The target is a glycerophosphodiester phosphodiesterase family protein from Paenibacillus mucilaginosus.

Target sequence: MKHYPDMYLDIDTKELDPAAIKKQYSMIKQIAEEVDPEILDRIIPEIYTPDMYDMVINIIPFQHVIYSIYMINDDDDTIIRFMNQHQIRVLATDPARLTGDFLNKLKENSITVYAFTVNSQSDFASLKAAGVHGVYTDFLPPC

Starting minibinder sequence: MADIDIRFEGSSMEITATEPLTAEDKARVLREALDKIRANGDERGLLFLDFSSPKPRRLVPDPDSLPAFR

Folding the sequences together gives this model.
């Protein structure tokens, strides 16, 4: 029975080493199971590479992830193909990566986009007008 | 041992610490975040937990983006 509202937890562990990834997500699994096993449906991990995706899903089969692409060199079509292949619907990256052509393709594929790090209200407004769905920020107030 | 402050503001969670988080600190902060979600009957949002930095960073989502996680 799922009684949680639309409250989710975006977790960015920043781990890139396979042993560290396994250790961190094993801890996440243990804590979530102690709190409420059904709460795993509210946890949204940030994933940096296809290899990390495979490792993390093997530990916890998360229903949703955020694909954070700032560390990979894949082109627009490769990124979208991977996301569609795995039903990943949320992407995070820096604003410079979000060319107009890429944003159009992301919109056509119904992909939600978050940008980081955005610390000016005018930059946030411009990104929102271009189709970005939210930002990571040091200073801007929550909605 | 770091002094850790966790603050919730709307759909945002901010972690302030005097030192980098240990593994024990990460587990505690995670549990507090999950307890917040469990206790939060009517609110909508996307909390952001960043394990790598003592300086808080927050996510400001468009509320219309939350259905992507359903």
């Amino acid at each position: 029975m799922k009684h949680y509202p639309d409250m989710y937890l975006d977790i960015d562990t920043k781990e890139l080493d396979p042993a560290a990834i396994k250790k961190q997500y094993s801890m996440i699994k243990q804590i979530a199971e102690e709190v409420d096993p059904e709460i795993l449906d509210r946890i949204i991990p940030e994933i940096y590479t296809p290899d990390m995706y495979d490792m993390v899903i093997n530990i916890i089969p998360f229903q949703h992830v955020i694909y954070s692409i700032y560390m990979i060199n894949d082109d627009d079509d490769t990124i979208i193909r991977f996301m569609n292949q795995h039903q990943i619907r949320v992407l995070a990256t820096d604003p410079a990566r979000l060319t107009g052509d890429f944003l159009n393709k992301l919109k056509e594929n119904s992909i939600t986009v978050y940008a980081f790090t955005v610390n000016s209200q005018s930059d946030f407004a411009s990104l929102k007008a271009a189709g970005v769905h939210g930002v990571y920020t040091d200073f801007l107030p929550p909605c | 041992m770091a002094d850790i402050d966790i603050r919730f503001e709307g759909s945002s969670m901010e972690i302030t610490a005097t030192e980098p988080l240990t593994a024990e600190d990460k587990a505690r902060v995670l549990r507090e975040a999950l307890d917040k979600i469990r206790a939060n009957g009517d609110e909508r949002g996307l909390l952001f937990l960043d394990f790598s930095s003592p300086k808080p960073r927050r996510l400001v989502p468009d509320p219309d983006s939350l259905p992507a996680f359903r």

All structures and outcomes here were computed rather than measured, and may not reflect real binding.

## Candidate 1

The takeaway for the binder replacements Glu9Arg + Glu43Asp + Leu46Gly was that predicted binding deteriorated. Leu46, on the binder's third strand, had rested against target Tyr8, Asp10 and Tyr114; glycine, lacking a side chain, only grazed Tyr8. Arg9 lost the contact with target Pro142. These losses probably outweighed Asp43's new backbone hydrogen bond to target Met7.

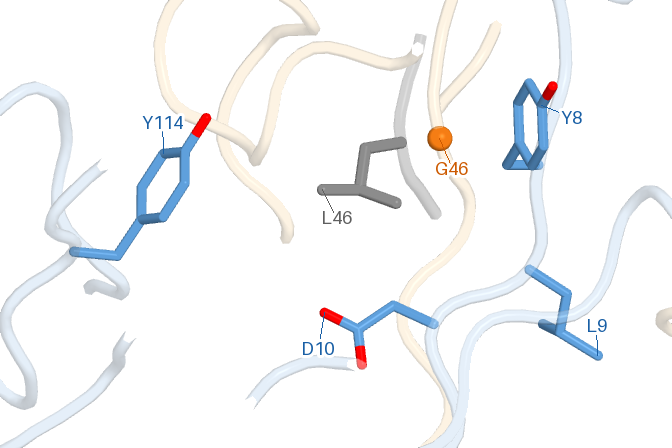
Leu46Gly beside target Tyr8, Asp10 and Tyr114, with the old side chain gray, the new residue orange and the target blue. Dashes in these pictures mark polar contacts in a single prediction; some don't hold up in repeat predictions, and the text doesn't count them.

## Candidate 2

The Leu46Pro + Pro56Asp + Leu59Phe mutant was expected to bind less avidly than the best design so far. Pro46, poorly suited to a strand, kept only target Tyr8. On the fourth strand, Phe59 gave up leucine's packing against target Asp10, Tyr114 and Tyr136. Position 56 remained peripheral.

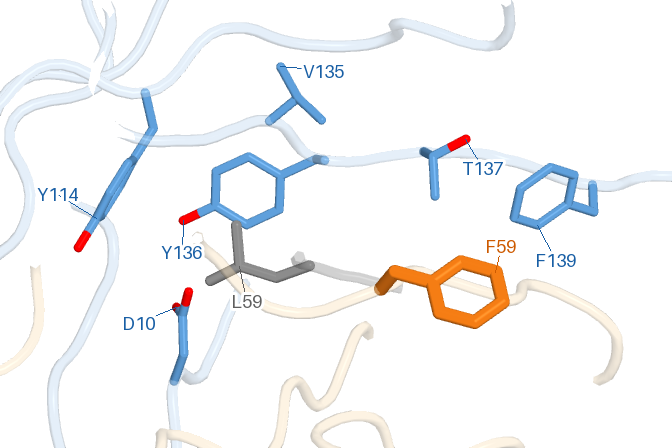
Leu59Phe near target Asp10, Tyr114 and Tyr136.

## Candidate 3

On the matter of Glu9Lys + Ile37Gln + Arg57Ile, predicted binding suffered. Gln37, in the first helix, gained hydrogen bonds to the target backbone but placed a polar group among hydrophobic Met7, Leu9 and Ile39. Ile57 could not keep arginine's hydrogen bond to target Thr117, and Lys9 scarcely reached target Pro142.

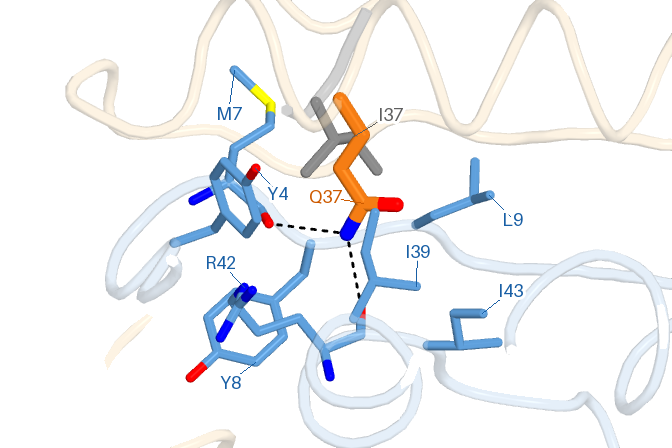
Ile37Gln among target Met7, Leu9, Ile39 and Arg42.

## Candidate 4

For Leu30Trp + Gly41Met, the takeaway was weaker predicted binding. Leu30, in the first helix, had touched target Ile28 and Ile31. Tryptophan left Ile31 but reached Ile11, Thr13, Gln24 and Met27, while Met41 met target Arg42. Neighbouring binder residues lost their hold on target Leu9 and Val35, so the bulk may have shifted the helix.

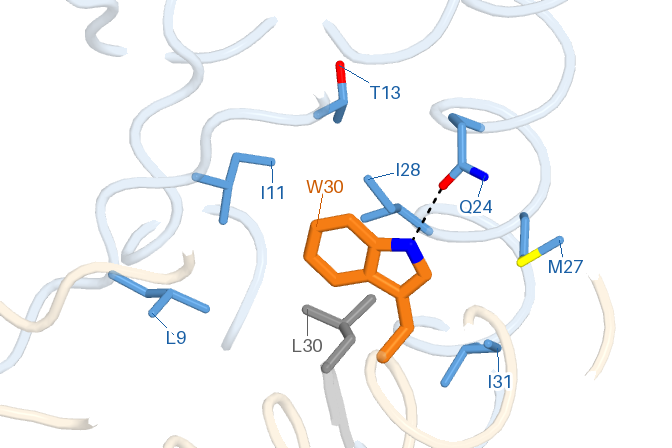
Leu30Trp among target Ile11, Gln24, Met27, Ile28 and Ile31.

## Candidate 5

The Ala33Val + Leu34Ile + Phe69Tyr mutant was predicted to bind less tightly than the best design so far. Val33 still touched target Leu9, but Ile34, branching closer to the backbone than leucine, lost target Ala32 and Ile43. Tyr69, in the second helix, gained a hydrogen bond to target Tyr114 and lost Ile66. Poorer hydrophobic fit was a plausible cause.

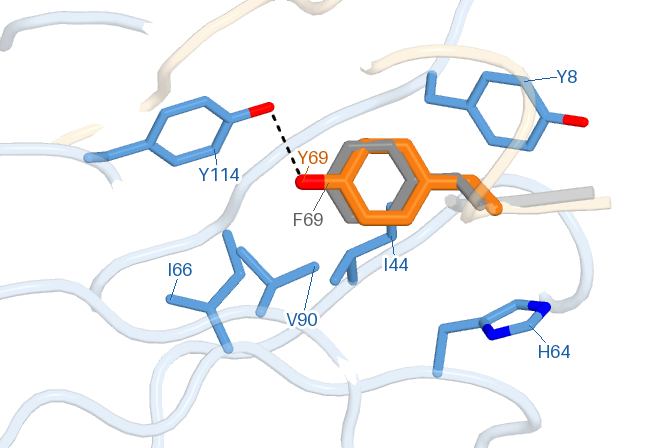
Phe69Tyr near target Tyr8, Ile44, Ile66 and Tyr114.

## Candidate 6

With Leu30Tyr + Leu34His + Arg58Tyr, predicted binding suffered badly. Tyr30 added contacts with target Ile11, Gln24 and Met27, while His34 brought a polar ring into a hydrophobic patch. On the fourth strand, Tyr58 lost arginine's hydrogen bonds to the backbone of target Phe139 and Leu140. Wider packing apparently could not compensate.

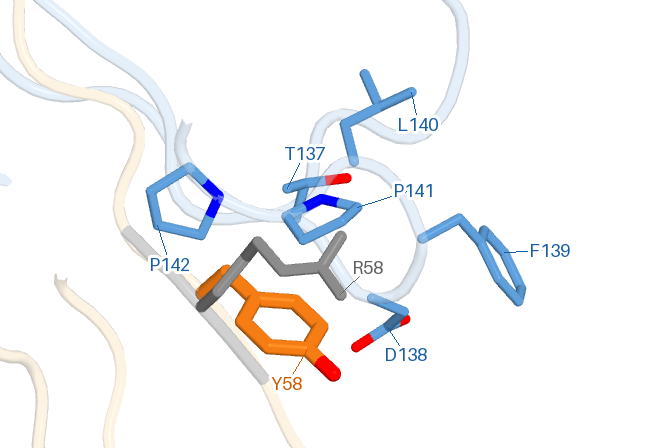
Arg58Tyr beside the target loop from Thr137 to Pro142.

## Candidate 7

The takeaway for Leu47Glu + Arg70Leu was a decline in predicted binding. Glu47 preserved the strand's backbone hydrogen bonds to target Tyr8 and Asp10 but stopped packing against Met7 and Leu9, unfavorable neighbours for a charge. At the binder's tail, Leu70 forfeited the salt bridge with target Asp6.

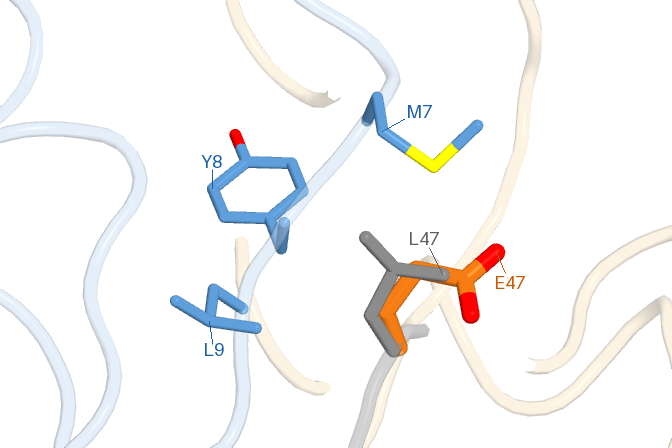
Leu47Glu beside target Met7, Tyr8 and Leu9.

## Candidate 8

The Asp50Gly + Phe51Tyr mutant was expected to bind much as the best design so far did, and was not kept. Gly50 removed both a salt bridge with target Lys14 and a repulsion from target Asp12, effects that may have cancelled. Tyr51 retained phenylalanine's contacts with target Asp12, Thr13 and Met27.

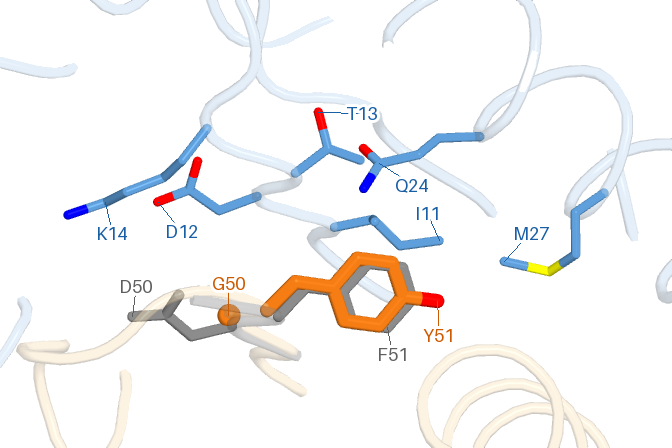
Phe51Tyr + Asp50Gly near target Asp12, Thr13, Lys14 and Met27.

## Candidate 9

With Asp35Glu + Pro61Val, predicted binding improved, and both replacements were carried forward. The longer Glu35 settled against target Val35, which aspartate had only brushed. Val61 kept target Tyr114 and added Gly134; valine also suits a strand better than proline. Either replacement could have helped.

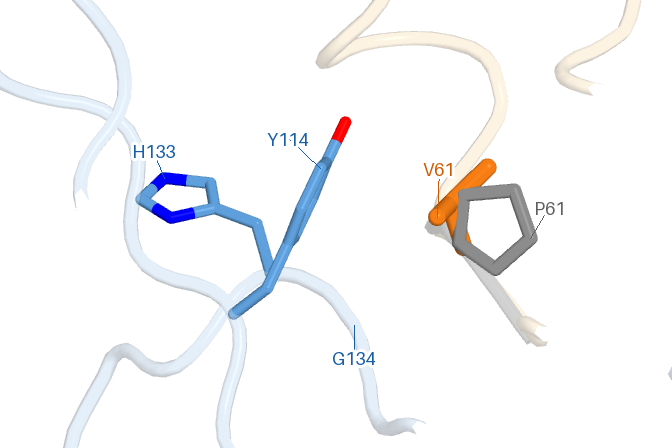
Pro61Val beside target Tyr114, His133 and Gly134.

## Candidate 10

For Phe48Tyr + Arg57Lys + Asp62Glu, the takeaway was stronger predicted binding, and all three were kept. Tyr48 preserved the ring's packing against target Asp10, Asp12 and Tyr136 and added a hydrogen bond to Asp12. Lys57 lost the hydrogen bond to target Thr117 but escaped a repulsion from Lys14 and touched Asp138. Glu62 reached the oppositely charged target Lys128. Their separate contributions were unresolved.

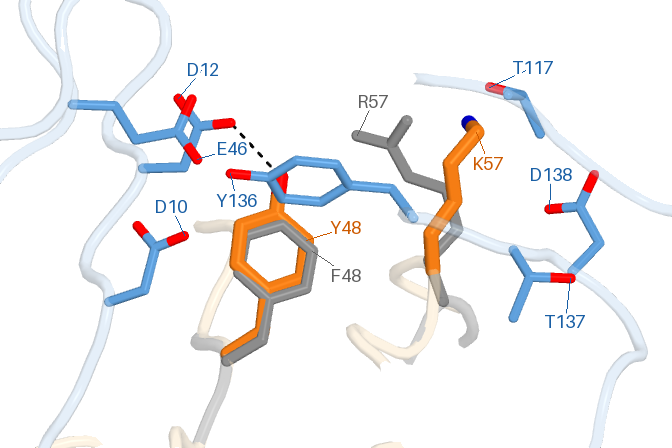
Arg57Lys + Phe48Tyr near target Asp12, Thr117, Tyr136 and Asp138.

## Candidate 11

The Ala27Leu + Leu30Gln + Leu59Tyr mutant was predicted to bind about as avidly as the best design so far, which stayed in place. Leu27 touched target Met27 and Ile31, as alanine had. Gln30 kept target Ile28 and Ile31 and added a hydrogen bond to the Ile28 backbone. Tyr59 left target Asp10 but hydrogen-bonded to Glu46. Both polar groups found partners, perhaps explaining the tolerance.

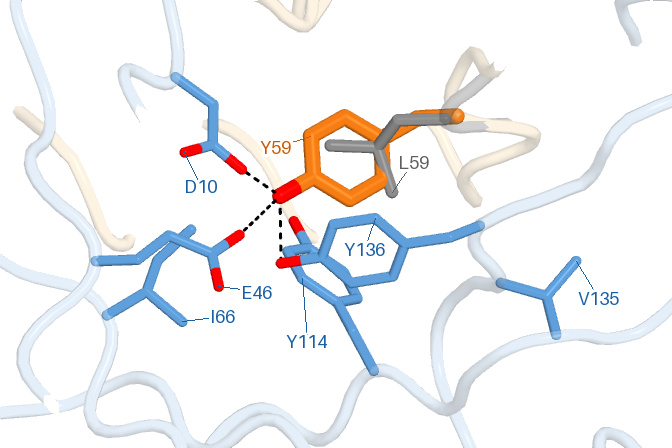
Leu59Tyr near target Asp10, Glu46, Tyr114 and Tyr136.

## Candidate 12

On the matter of Phe51Tyr + Leu59Thr + Arg70Met, predicted binding suffered. This time Tyr51 lost phenylalanine's packing against target Ile11, Thr13, Met27 and Ile28, along with its backbone bond to Asp12, suggesting that its fit depended on context. The shorter Thr59 lost target Asp10, and Met70 lost the salt bridge with target Asp6.

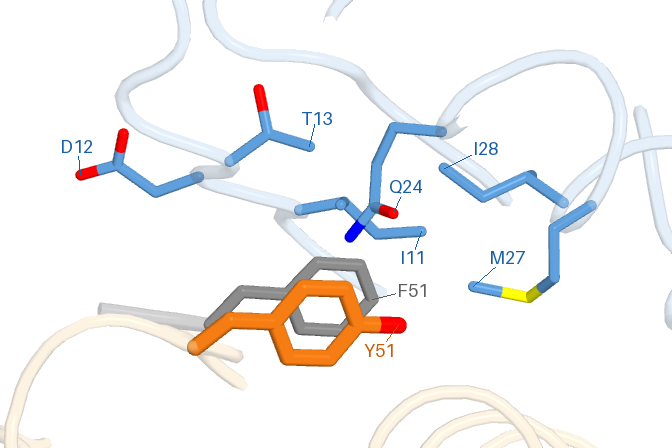
Phe51Tyr near target Ile11, Asp12, Met27 and Ile28.

## Candidate 13

The takeaway for Leu34Arg + Gly45Ser was a steep fall in predicted binding. Arg34 formed a salt bridge with target Asp36 but abandoned Leu9, Ala32 and Ile43. Ser45 kept glycine's backbone bonds to target Asp6 and Tyr8, so the lost hydrophobic packing was the likelier cause.

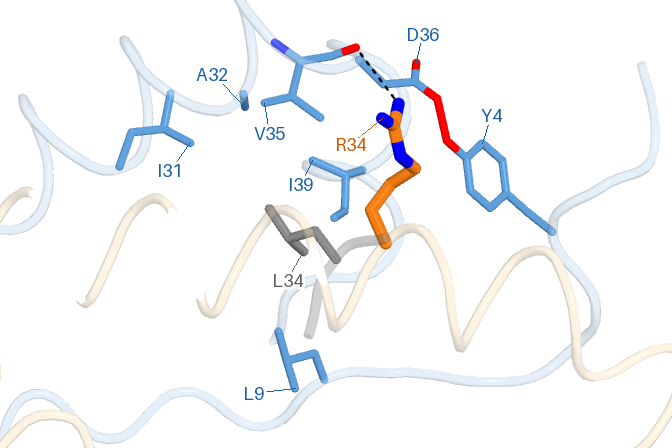
Leu34Arg near target Leu9, Ala32, Val35 and Asp36.

## Candidate 14

The Leu46Val + Leu59Val + Val61Glu mutant was expected to bind more weakly than the best design so far. Val46 seemed too short to pack against target Tyr8, Asp10 and Tyr114, and Val59 exchanged Asp10 for Tyr114. Glu61 hydrogen-bonded to target Tyr114 and His133, but valine's packing disappeared, as did binder Ser65's bond to Tyr114.

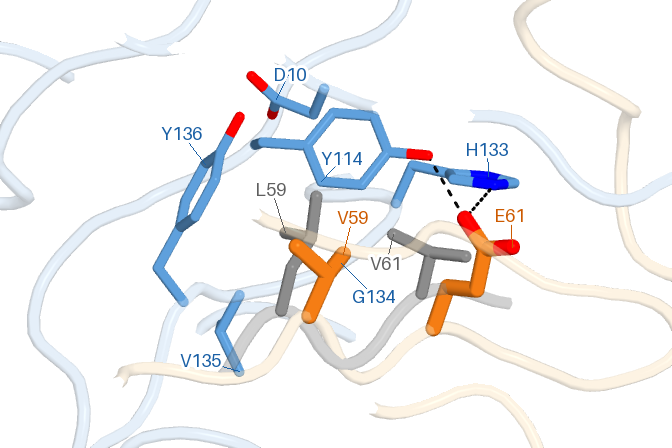
Val61Glu + Leu59Val near target Asp10, Tyr114, His133 and Tyr136.

## Candidate 15

With Arg38Trp + Tyr48His + Leu59Gln, predicted binding suffered heavily. Trp38 traded arginine's hold on target Val35 for Asp36, Glu38, Ile39 and Arg42. His48 kept tyrosine's contacts, and Gln59 added hydrogen bonds to target Asp10 and Tyr136. The contacts did not explain so large a drop.

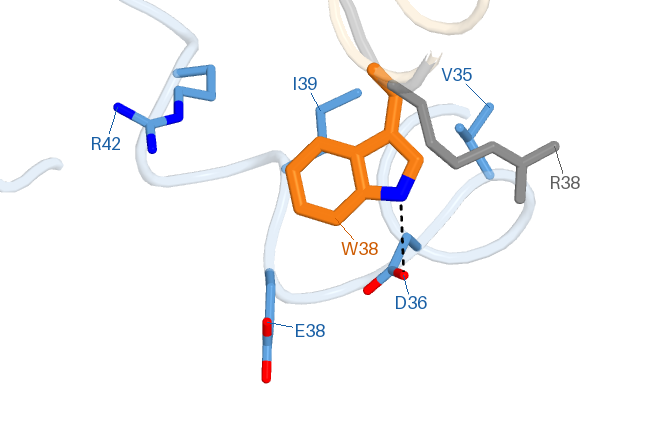
Arg38Trp near target Val35, Asp36, Ile39 and Arg42.

## Candidate 16

For Leu30Asp + Leu47Met + Val61Pro, the takeaway was far weaker predicted binding. Asp30 hydrogen-bonded to target Gln24 but lost Ile31 and set a charge against hydrophobic Ile28, probably at a cost. Met47 lost target Met7, and restoring Pro61 gave up target Gly134.

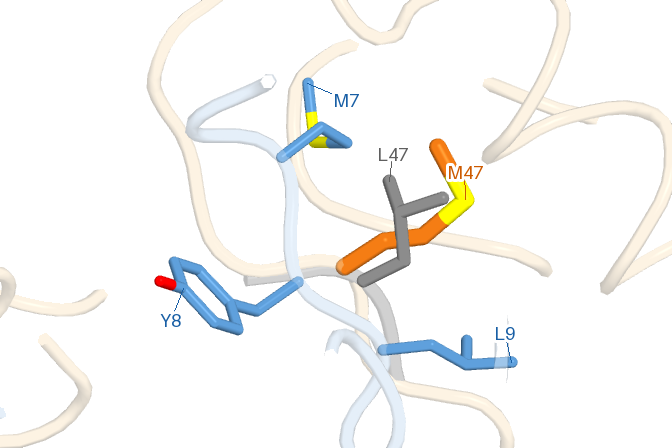
Leu47Met beside target Met7, Tyr8 and Leu9.

## Candidate 17

The Met1Pro + Glu14Asp + Pro67Lys mutant was predicted to bind more avidly than the best design so far, and succeeded it. None of these positions consistently touched the target, before or after. Elsewhere, binder Arg58 gained packing against target Thr137, and binder Phe69 against target His64. Any benefit was presumably indirect.

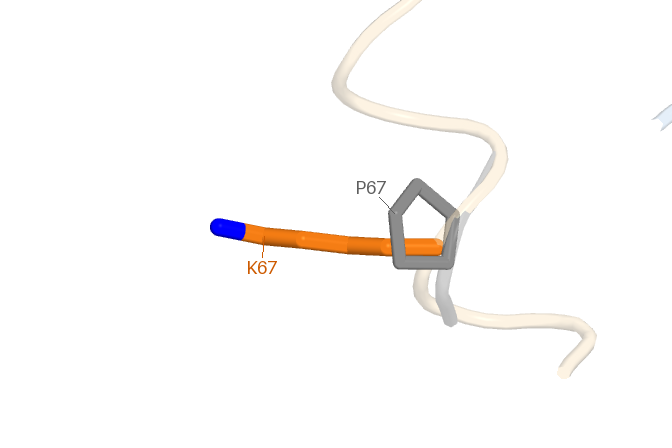
Pro67Lys, with no target residue close enough to be drawn.

## Candidate 18

With Asp5Thr + Glu24Ala, predicted binding was essentially unaffected, and neither was retained. These positions, in the first strand and first helix, made no lasting target contact with either side chain, which probably explained why their charges mattered little.

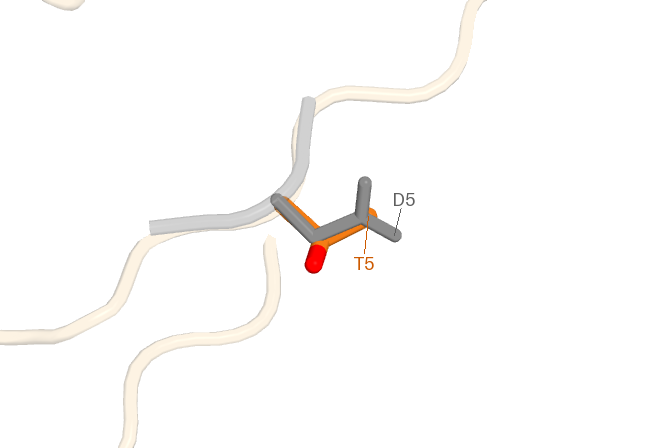
Asp5Thr, with no target residue near enough to be drawn.

## Candidate 19

The takeaway for Ala23Gln + Glu43Lys + Arg44Pro was that predicted binding held steady, so the best design so far remained. Gln23 newly touched target Lys23 and hydrogen-bonded to Gln24, while the loop residues Lys43 and Pro44 loosened from target Met7 and Asp6. Gains and losses may have balanced.

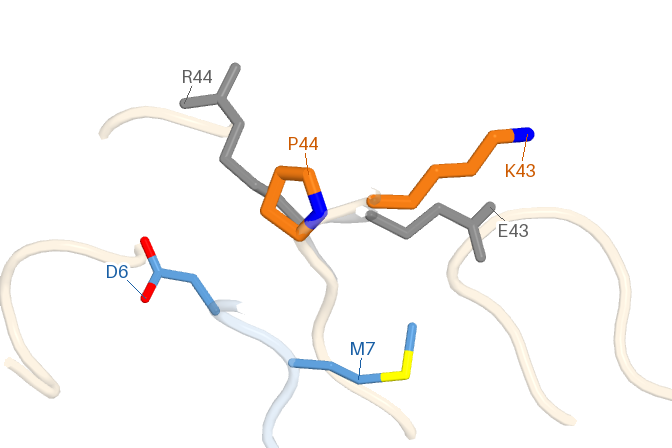
Glu43Lys + Arg44Pro beside target Asp6 and Met7.

## The design and its target

Candidate 17 was the best overall, with a confidently modelled interface and far better predicted binding than the start. It carried Met1Pro + Glu14Asp + Asp35Glu + Phe48Tyr + Arg57Lys + Pro61Val + Asp62Glu + Pro67Lys.

Final sequence: PADIDIRFEGSSMDITATEPLTAEDKARVLREALEKIRANGDERGLLYLDFSSPKPKRLVVEPDSLKAFR

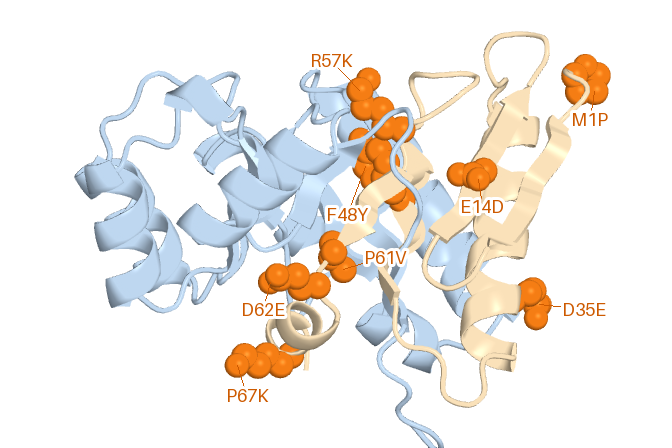
The final complex, with the target pale blue, the binder pale orange and side chains that differ from the start as orange spheres.

The predictions favored a binder that paired its third strand with target residues 6 to 12, and its fourth strand and adjoining loop with residues 133 to 137. Binder Leu46, Leu47, Phe51 and Val61 supplied hydrophobic packing along these edges, and position 59 accommodated leucine or tyrosine. In the first helix, binder Leu30, Leu34 and Ile37 covered the hydrophobic surface around target Leu9, Ile28, Ile31 and Ile39, though glutamine was tolerated at 30. Binder Phe69 anchored the tail among target Tyr8, Ile44, Ile66 and Val90.

The favored polar side chains had nearby target partners: Tyr48 with Asp12, Lys57 with Asp138, Arg58 with the Leu140 backbone, Glu62 with Lys128, and Arg70 with Asp6. Because replacements came in groups, individual preferences remained inferences. The predictions argued against shortening Leu46, replacing Leu34, putting large rings at 30, or introducing charges at 30, 47 or 61, even when a new hydrogen bond or salt bridge formed.